User: How can an antibody grip a site where greasy side chains sit among polar loops and a strand with backbone groups to pair? The target is a DNA-binding protein from Bacillaceae.

Target: MELYKNMEFEMKSSFMPNLTNSERLKILEVTQGSIVIKMDNSNYRGVFPRDSFQYWIKKGSLVYIDDHKEKTS

Starting antibody Fv: VH: QITLKESGPTLVKPTQTLTLTCTVSGFSLTSYNVHWIRQPPGKALEWLGVIYPMGFAGYNAAFMSRLTITKDNSKNQVVLTMNNMDPVDTATYYCARSRPLTLYFDYWGQGTLVTVSS VL: DIQMTQSPSSLSASVGDRVTITCKASQDISNKLAWYQQKPGKAPKLLIYDASSRFTGVPDRFSGSGYGTDFTFTISSLQPEDIATYFCQQTYQLPATFGQGTKLEIK

Structure prediction before any mutation:
Amino acid sequence: MELYKNMEFEMKSSFMPNLTNSERLKILEVTQGSIVIKMDNSNYRGVFPRDSFQYWIKKGSLVYIDDHKEKTS
Amino acid sequence: QITLKESGPTLVKPTQTLTLTCTVSGFSLTSYNVHWIRQPPGKALEWLGVIYPMGFAGYNAAFMSRLTITKDNSKNQVVLTMNNMDPVDTATYYCARSRPLTLYFDYWGQGTLVTVSS
Amino acid sequence: DIQMTQSPSSLSASVGDRVTITCKASQDISNKLAWYQQKPGKAPKLLIYDASSRFTGVPDRFSGSGYGTDFTFTISSLQPEDIATYFCQQTYQLPATFGQGTKLEIK
């Protein structure tokens, strides 16, 4: 999956880096080697190697939230 | 038996980069989180960031623009790098560990006082 | 961030007294609260985690209770070696946040 700024993901219980008691994360920055994220309304910032972030998506621990499908009315 | 020890410079000039090393013994960096926490004189402790067993990092947003935490598992070392130091950054700096999935700090280093002064 | 408000900021008591310190969180943190003892020039030592569980080697005179936003730390019979500053910490979420501390002195 191609990753870009402002993508949001639901964090499932199998997403072990979630130490914020949050349900969602948002990508703040995509660099050449890393993904910077925030979790809901926390002042926590996570920094993942790009490959590690893709691993969690492939495992199903992070599920992409497509805003176009959310509440069409 | 379980020990953490901070080492590095105790005096830094404003704008300089601080580098601190936490050397651990009695446990593996692949099994425990290591955090950096500081205490300004007369003030509450402040959490700076964490390095996870898998090597991911997490930061307090207030410091993230100038803070990097890395580790070398084979050397039992966790390294804090903080750019652009200011006199308000004067504090005792601690490294501390937590078990995976917990946020309480069961063992702490002795701390190192870093003074930022022109 | 979750704010932790601790009271009192200082207190003086006699050996053998029951000492009580309180900590209030700015939001519900379940039982996710720790208490630490810090002596001058030394690192904090973990005493209590999950509001009421004593850490390994901690004497029975130290106890904690609470749930949600209001938490209490108690020393049942104060000993001379208990002179220290005591901090609470919410362990609910990162960033970790701490109370400002209670300085305990013995008369």
């Amino acid at each position: 999956m191609e990753l870009y700024k402002n993508m949001e993901f639901e964090m499932k219980s199998s997403f072990m880096p979630n130490l914020t008691n949050s349900e969602r994360l948002k990508i703040l920055e995509v660099t050449q080697g890393s993904i910077v994220i925030k979790m809901d309304n926390s002042n926590y910032r996570g920094v993942f190697p790009r490959d590690s972030f893709q691993y969690w998506i492939k495992k199903g621990s992070l599920v992409y939230i497509d805003d176009h499908k959310e509440k069409t009315s | 038996q379980i020990t953490l020890k901070e080492s590095g410079p105790t005096l830094v000039k404003p704008t300089q980069t601080l580098t601190l090393t936490c050397t651990v013994s009695g446990f593996s960096l692949t099994s425990y989180n290591v955090h950096w926490i500081r205490q300004p004189p007369g003030k509450a402790l402040e959490w700076l960031g964490v390095i996870y067993p898998m090597g991911f990092a997490g930061y307090n947003a207030a410091f993230m623009s100038r803070l990097t935490i890395t580790k070398d598992n084979s050397k039992n070392q966790v390294v804090l790098t903080m750019n652009n130091m200011d006199p308000v950054d004067t504090a005792t700096y601690y490294c501390a560990r937590s078990r995976p999935l917990t946020l309480y700090f069961d063992y702490w280093g002795q701390g190192t006082l870093v003074t930022v002064s022109s | 961030d979750i704010q932790m408000t601790q009271s009192p900021s200082s207190l003086s008591a006699s050996v053998g007294d029951r000492v009580t310190i309180t900590c209030k969180a700015s939001q519900d943190i379940s039982n996710k609260l720790a208490w630490y003892q810090q002596k001058p020039g030394k690192a904090p030592k973990l005493l209590i985690y999950d509001a009421s569980s004593r850490f390994t080697g901690v004497p029975d005179r130290f106890s904690g209770s609470g749930y949600g936003t209001d938490f209490t730390f108690t020393i049942s019979s104060l000993q001379p070696e208990d002179i220290a500053t005591y901090f609470c910490q919410q362990t609910y979420q990162l960033p970790a946040t701490f109370g400002q501390g209670t300085k305990l002195e013995i008369k």

Model: It has to cover nonpolar surface while giving buried polar groups hydrogen-bond partners. All structures and outcomes here come from computation, not measurement. Numbering runs sequentially along each chain, and antibody residues are marked heavy or light.

User: What does heavy P100I do?

Model: Predicted binding is about unchanged, so the start remains the working design. This CDR-H3 proline has no steady contact, and isoleucine only grazes target Met16 and Leu19.

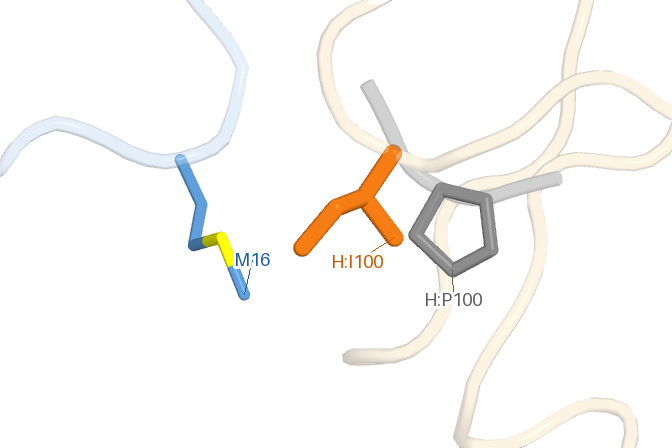
Heavy P100I beside target Met16, with the old side chain gray, the new one orange and the target blue. These views use one predicted model apiece and draw its polar contacts as dashes; the description keeps to bonds found in a majority of the models.

User: And light Q93N?

Model: It is predicted to strengthen binding and joins the working design. In CDR-L3, glutamine rests against target Thr20, while the shorter asparagine just brushes Thr20 and Ser22. Light Tyr92 gains a backbone hydrogen bond with target Asn21, and heavy Asn33 meets target Leu19, although light Leu94 loses two hydrogen bonds. The benefit may lie in how the neighbours settle.

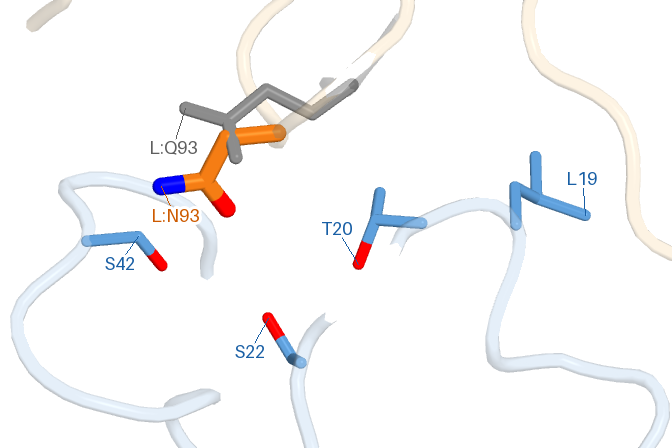
Light Q93N with target Leu19, Thr20, Ser22 and Ser42.

User: What about heavy N33S?

Model: The predicted effect is negative. Serine in CDR-H1 loses asparagine's contact with target Leu19, probably because it is too short.

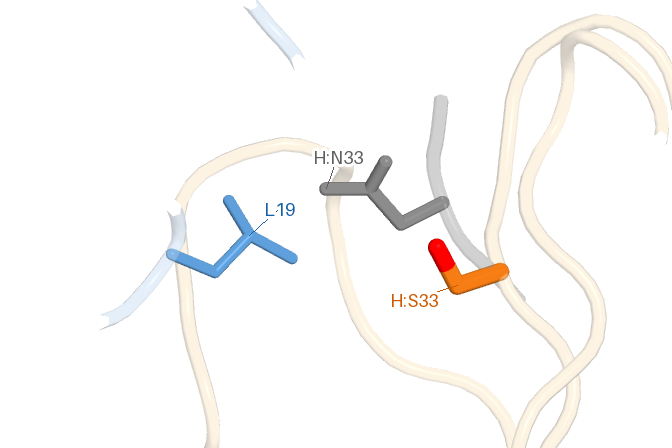
Heavy N33S with target Leu19.

User: Suppose one step combines heavy H35W with light Y92F/P95A.

Model: That variant is far less likely to bind, by the model. The pose shifts: tryptophan lacks histidine's faint contact with target Leu19, phenylalanine scarcely reaches target Asn21, and alanine gives up proline's packing against target Asn43. No single mutation can be blamed.

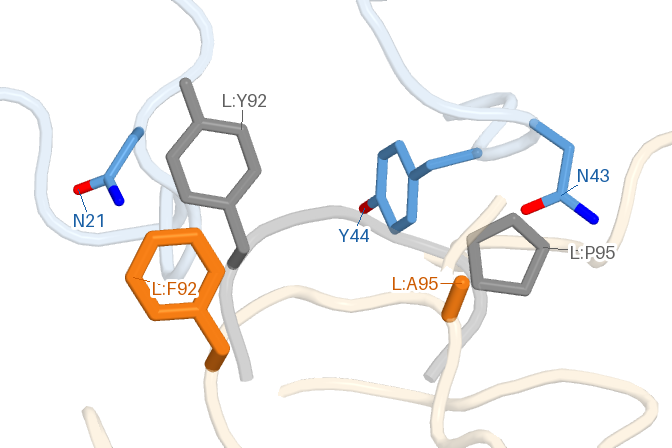
Light Y92F/P95A with target Asn21, Asn43 and Tyr44.

User: How does heavy Y59D fare?

Model: It is predicted to weaken binding greatly. This CDR-H2 position keeps its backbone hydrogen bond with target Arg45, and aspartate adds a salt bridge there, but tyrosine's packing against target Val47 disappears. Heavy Tyr52 also lets go of target Pro17. The charge pair apparently cannot repay those losses.

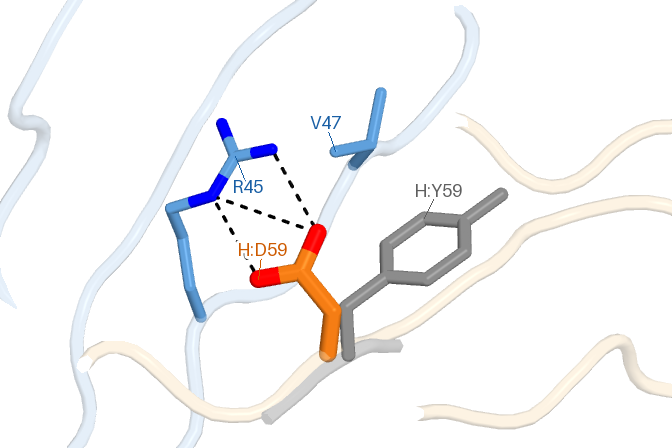
Heavy Y59D with target Arg45 and Val47.

User: And the longer acid, heavy Y59E?

Model: The predicted effect is again strongly negative. No reliable pose emerges, so losing tyrosine's contact with target Val47 is only a possible cause.

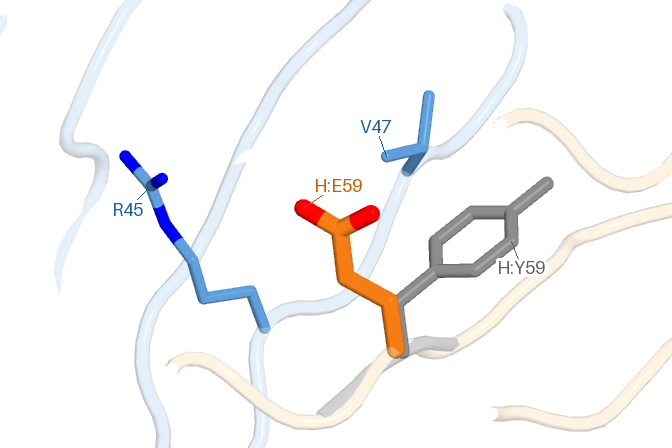
Heavy Y59E with target Arg45 and Val47.

User: What happens with heavy G58W?

Model: Binding becomes much less likely, by the model, and the pose is uncertain. Glycine lies close to target Tyr44, Arg45 and Gly46, between two CDR-H2 residues that pair with that strand. There is probably no room for tryptophan.

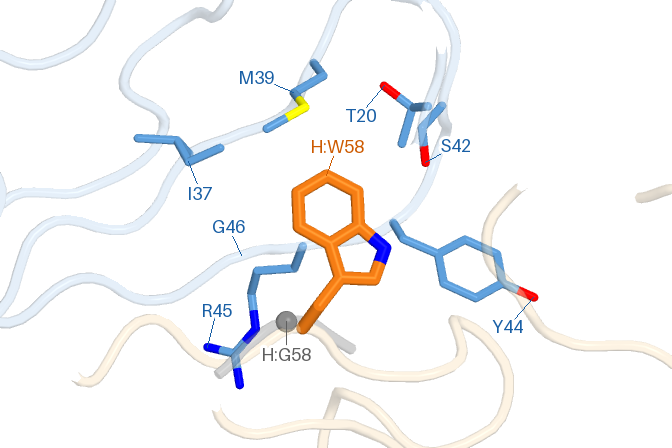
Heavy G58W with target Thr20, Ile37, Met39, Ser42, Tyr44, Arg45 and Gly46.

User: Heavy L101V?

Model: The predicted effect is neutral, and leucine stays. It lies against target Met16, whereas valine skims Leu19 and light Pro95 picks up target Tyr44. This CDR-H3 position seems to tolerate a smaller nonpolar group.

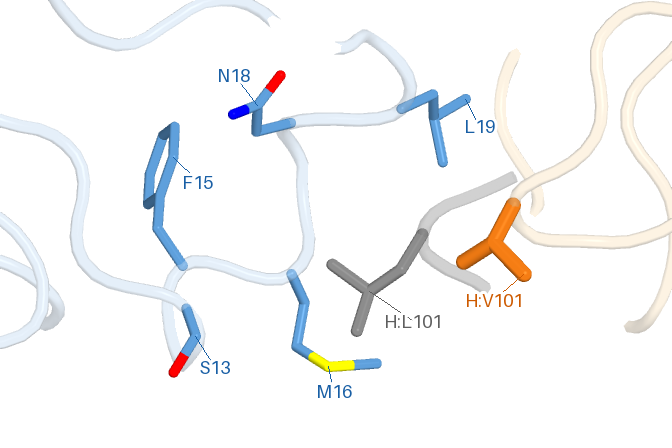
Heavy L101V with target Ser13, Phe15, Met16, Asn18 and Leu19.

User: In the same loop, what about heavy S98E?

Model: This mutation is predicted to weaken binding. Either residue only grazes target Leu19, but heavy Asn33 loses that leucine and heavy Tyr52 loses target Pro17. A larger, charged group may unsettle this nonpolar patch.

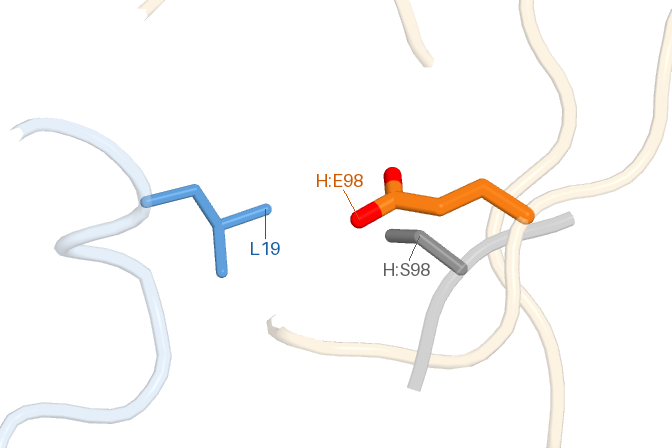
Heavy S98E with target Leu19.

User: How about light L94H?

Model: By the model, it is less likely to bind. Histidine keeps leucine's contacts with target Thr20 and Tyr44, adding Leu19 and a backbone hydrogen bond to Ser42, while light Asp1 loses its packing against target Asn43. These contacts do not readily explain the decline.

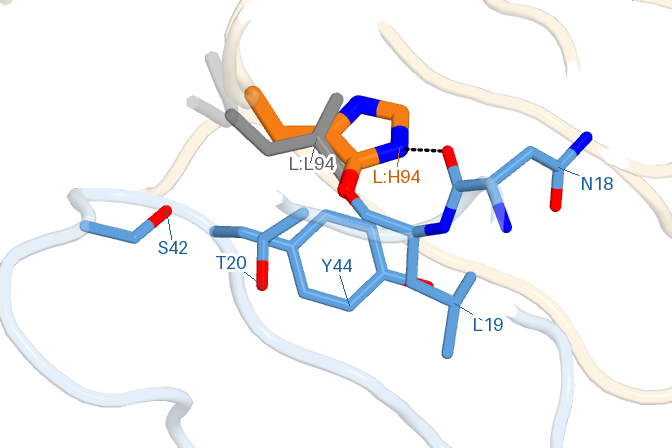
Light L94H with target Asn18, Leu19, Thr20, Ser42 and Tyr44.

User: And light N93K?

Model: Its predicted effect is negative. Lysine reaches further than asparagine, lying against target Thr20 and hydrogen-bonding to Asn41. However, heavy Asn33 and Tyr52 lose target Leu19 and Pro17 respectively, which may outweigh the local gain.

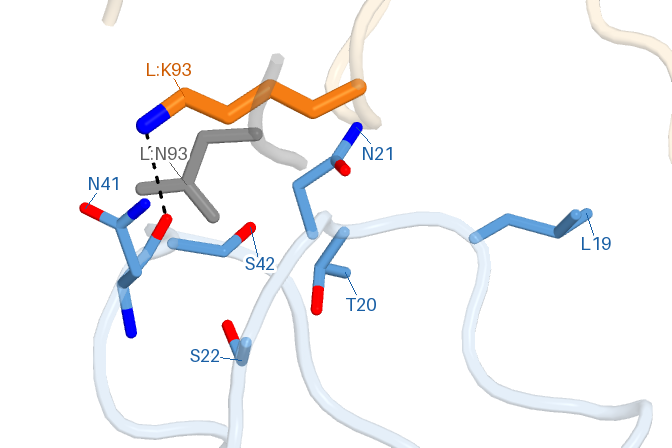
Light N93K with target Leu19, Thr20, Asn21, Ser22, Asn41 and Ser42.

User: What comes of heavy G58E with light Y92T/L94M?

Model: Together they are predicted to weaken binding sharply, leaving no dependable pose. The original residues face the target's strand and its loop at Thr20 and Asn21. Crowding at heavy position 58 would fit the tryptophan result, but this step does not isolate it.

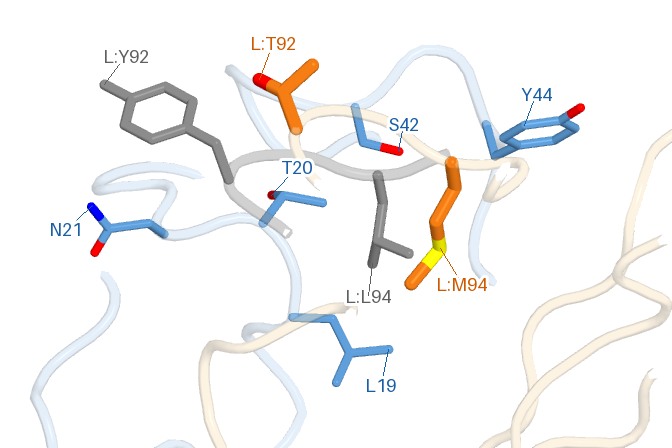
Light Y92T/L94M with target Leu19, Thr20, Asn21, Ser42 and Tyr44.

User: What does heavy Y52Q do?

Model: It makes binding less likely, by the model. Glutamine preserves this CDR-H2 tyrosine's contacts with target Pro17 and Leu19 but drops the hydrogen bond to target Tyr44, which also loses heavy Trp47. The rigid phenol may be better at bridging loop and strand.

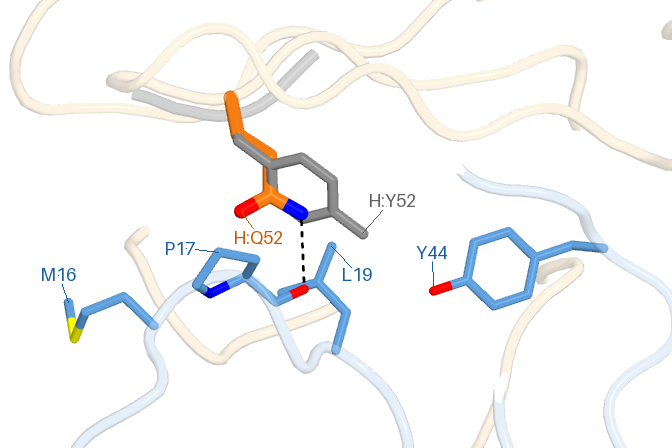
Heavy Y52Q with target Met16, Pro17, Leu19 and Tyr44.

User: And light K32F, in CDR-L1?

Model: The predicted effect is strongly negative. Lysine makes only glancing contact with target Asn21, and the variant cannot be placed reliably, so the contacts leave this large loss unexplained.

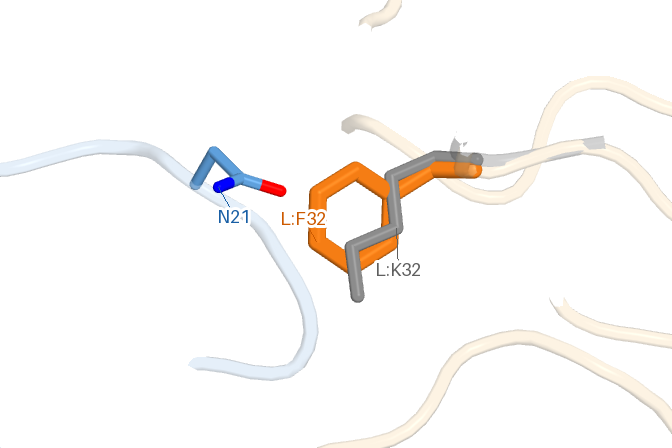
Light K32F laid onto the earlier design's pose, with target Asn21.

User: What about light L94T?

Model: Threonine is predicted to weaken binding. It keeps target Tyr44, trades Thr20 for Leu19 and gains hydrogen bonds through its backbone, while heavy Tyr52 loses its bond to target Pro17. Taken with histidine, this suggests that leucine's nonpolar shape suits the spot.

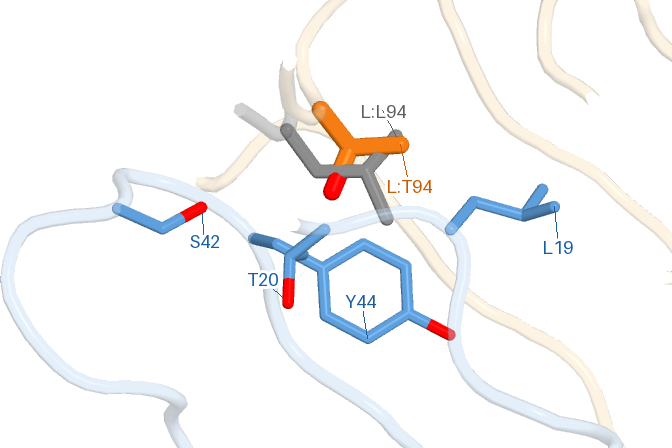
Light L94T with target Leu19, Thr20, Ser42 and Tyr44.

User: How does heavy F56P fare?

Model: It is more likely to bind, by the model, and becomes the working design. Proline retains target Pro17 and Phe48 but releases Pro49. Light Tyr92 and Asn93 gain hydrogen bonds to target Asn21, though heavy Tyr52 loses one to target Pro17. Proline may hold CDR-H2 in a useful shape.

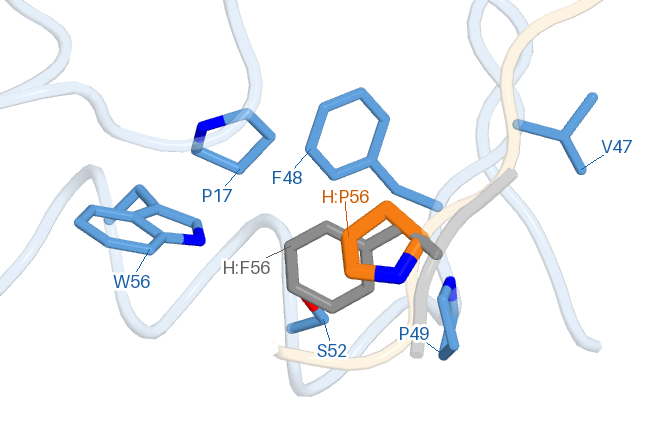
Heavy F56P with target Pro17, Val47, Phe48, Pro49, Ser52 and Trp56.

User: And heavy Y59R with light Y92L/P95L?

Model: The predicted effect is large and negative, with no trustworthy pose. The replaced residues contact target Val47, Asn21 and Asn43 respectively. Arginine might repel target Arg45, but the mutations cannot be judged separately.

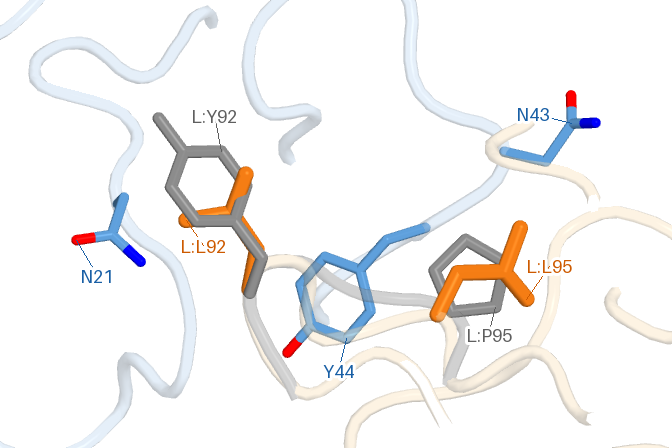
Light Y92L/P95L laid onto the earlier design's pose, with target Asn21, Asn43 and Tyr44.

User: What about heavy P56E/A57Y/Y59E?

Model: This combination is predicted to strengthen binding and is carried forward. Heavy Glu56 keeps proline's packing partners and adds hydrogen bonds to target Ser52 and Trp56. Heavy Tyr57 keeps alanine's backbone bond with target Val47 and now covers that valine. Heavy Glu59 exchanges its Val47 contact for a salt bridge with target Arg45, while heavy Ala61 and Met64 lose packing against that arginine. Since Y59E alone is strongly unfavorable in an earlier background, the new tyrosine may be taking over the old one's job, though no variant isolates this.

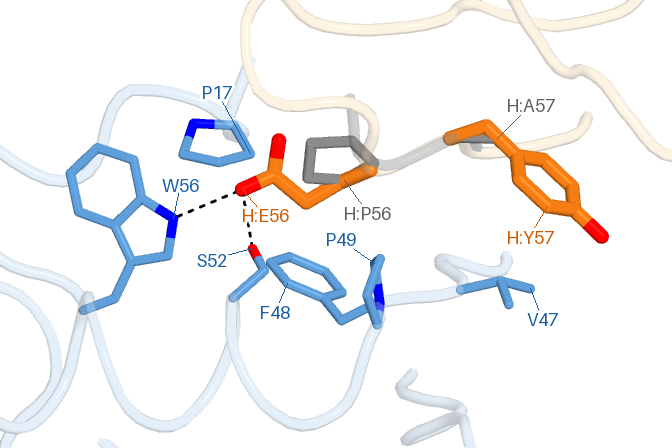
Heavy P56E/A57Y with target Pro17, Val47, Phe48, Pro49, Ser52 and Trp56.

User: Which design ranks best overall?

Model: The one carrying heavy F56E/A57Y/Y59E and light Q93N. By the model, it is far more likely to bind than the start, and its interface is confidently predicted.

Its sequence: VH: QITLKESGPTLVKPTQTLTLTCTVSGFSLTSYNVHWIRQPPGKALEWLGVIYPMGEYGENAAFMSRLTITKDNSKNQVVLTMNNMDPVDTATYYCARSRPLTLYFDYWGQGTLVTVSS VL: DIQMTQSPSSLSASVGDRVTITCKASQDISNKLAWYQQKPGKAPKLLIYDASSRFTGVPDRFSGSGYGTDFTFTISSLQPEDIATYFCQQTYNLPATFGQGTKLEIK

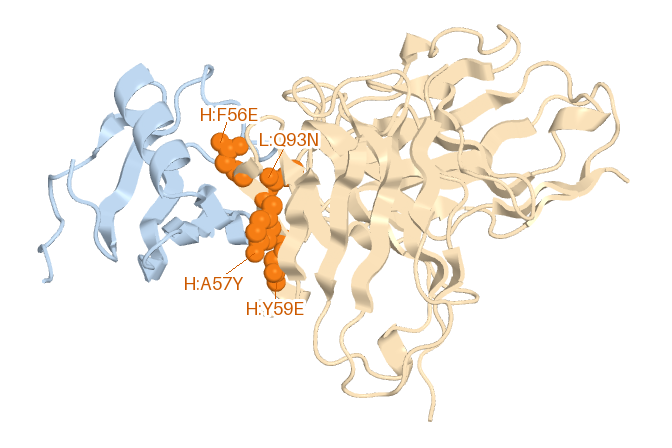
The whole final complex, with the target pale blue, the binder pale orange and side chains that differ from the start as orange spheres.

User: So what does this target want from a binder?

Model: The predictions favor backbone pairing from heavy positions 57, 59 and 61 to target Val47, Arg45 and Asn43, with glycine at heavy 58 and a tyrosine covering that valine. An acid at heavy 59 is favored only alongside heavy Tyr57 and Glu56, the latter accepting hydrogen bonds from the target's helix.

Around target Leu19 and Tyr44, they favor aromatic heavy Tyr52, nonpolar light Leu94 and asparagine over serine at heavy 33. Light 93 does best with a short amide, while light Tyr92 and Pro95, changed only in combinations, contact target Asn21 and Asn43.

They disfavor bulk at heavy 58, glutamate at heavy 98, phenylalanine at light 32, and new polar contacts that come at the cost of packing around target Pro17 or Val47.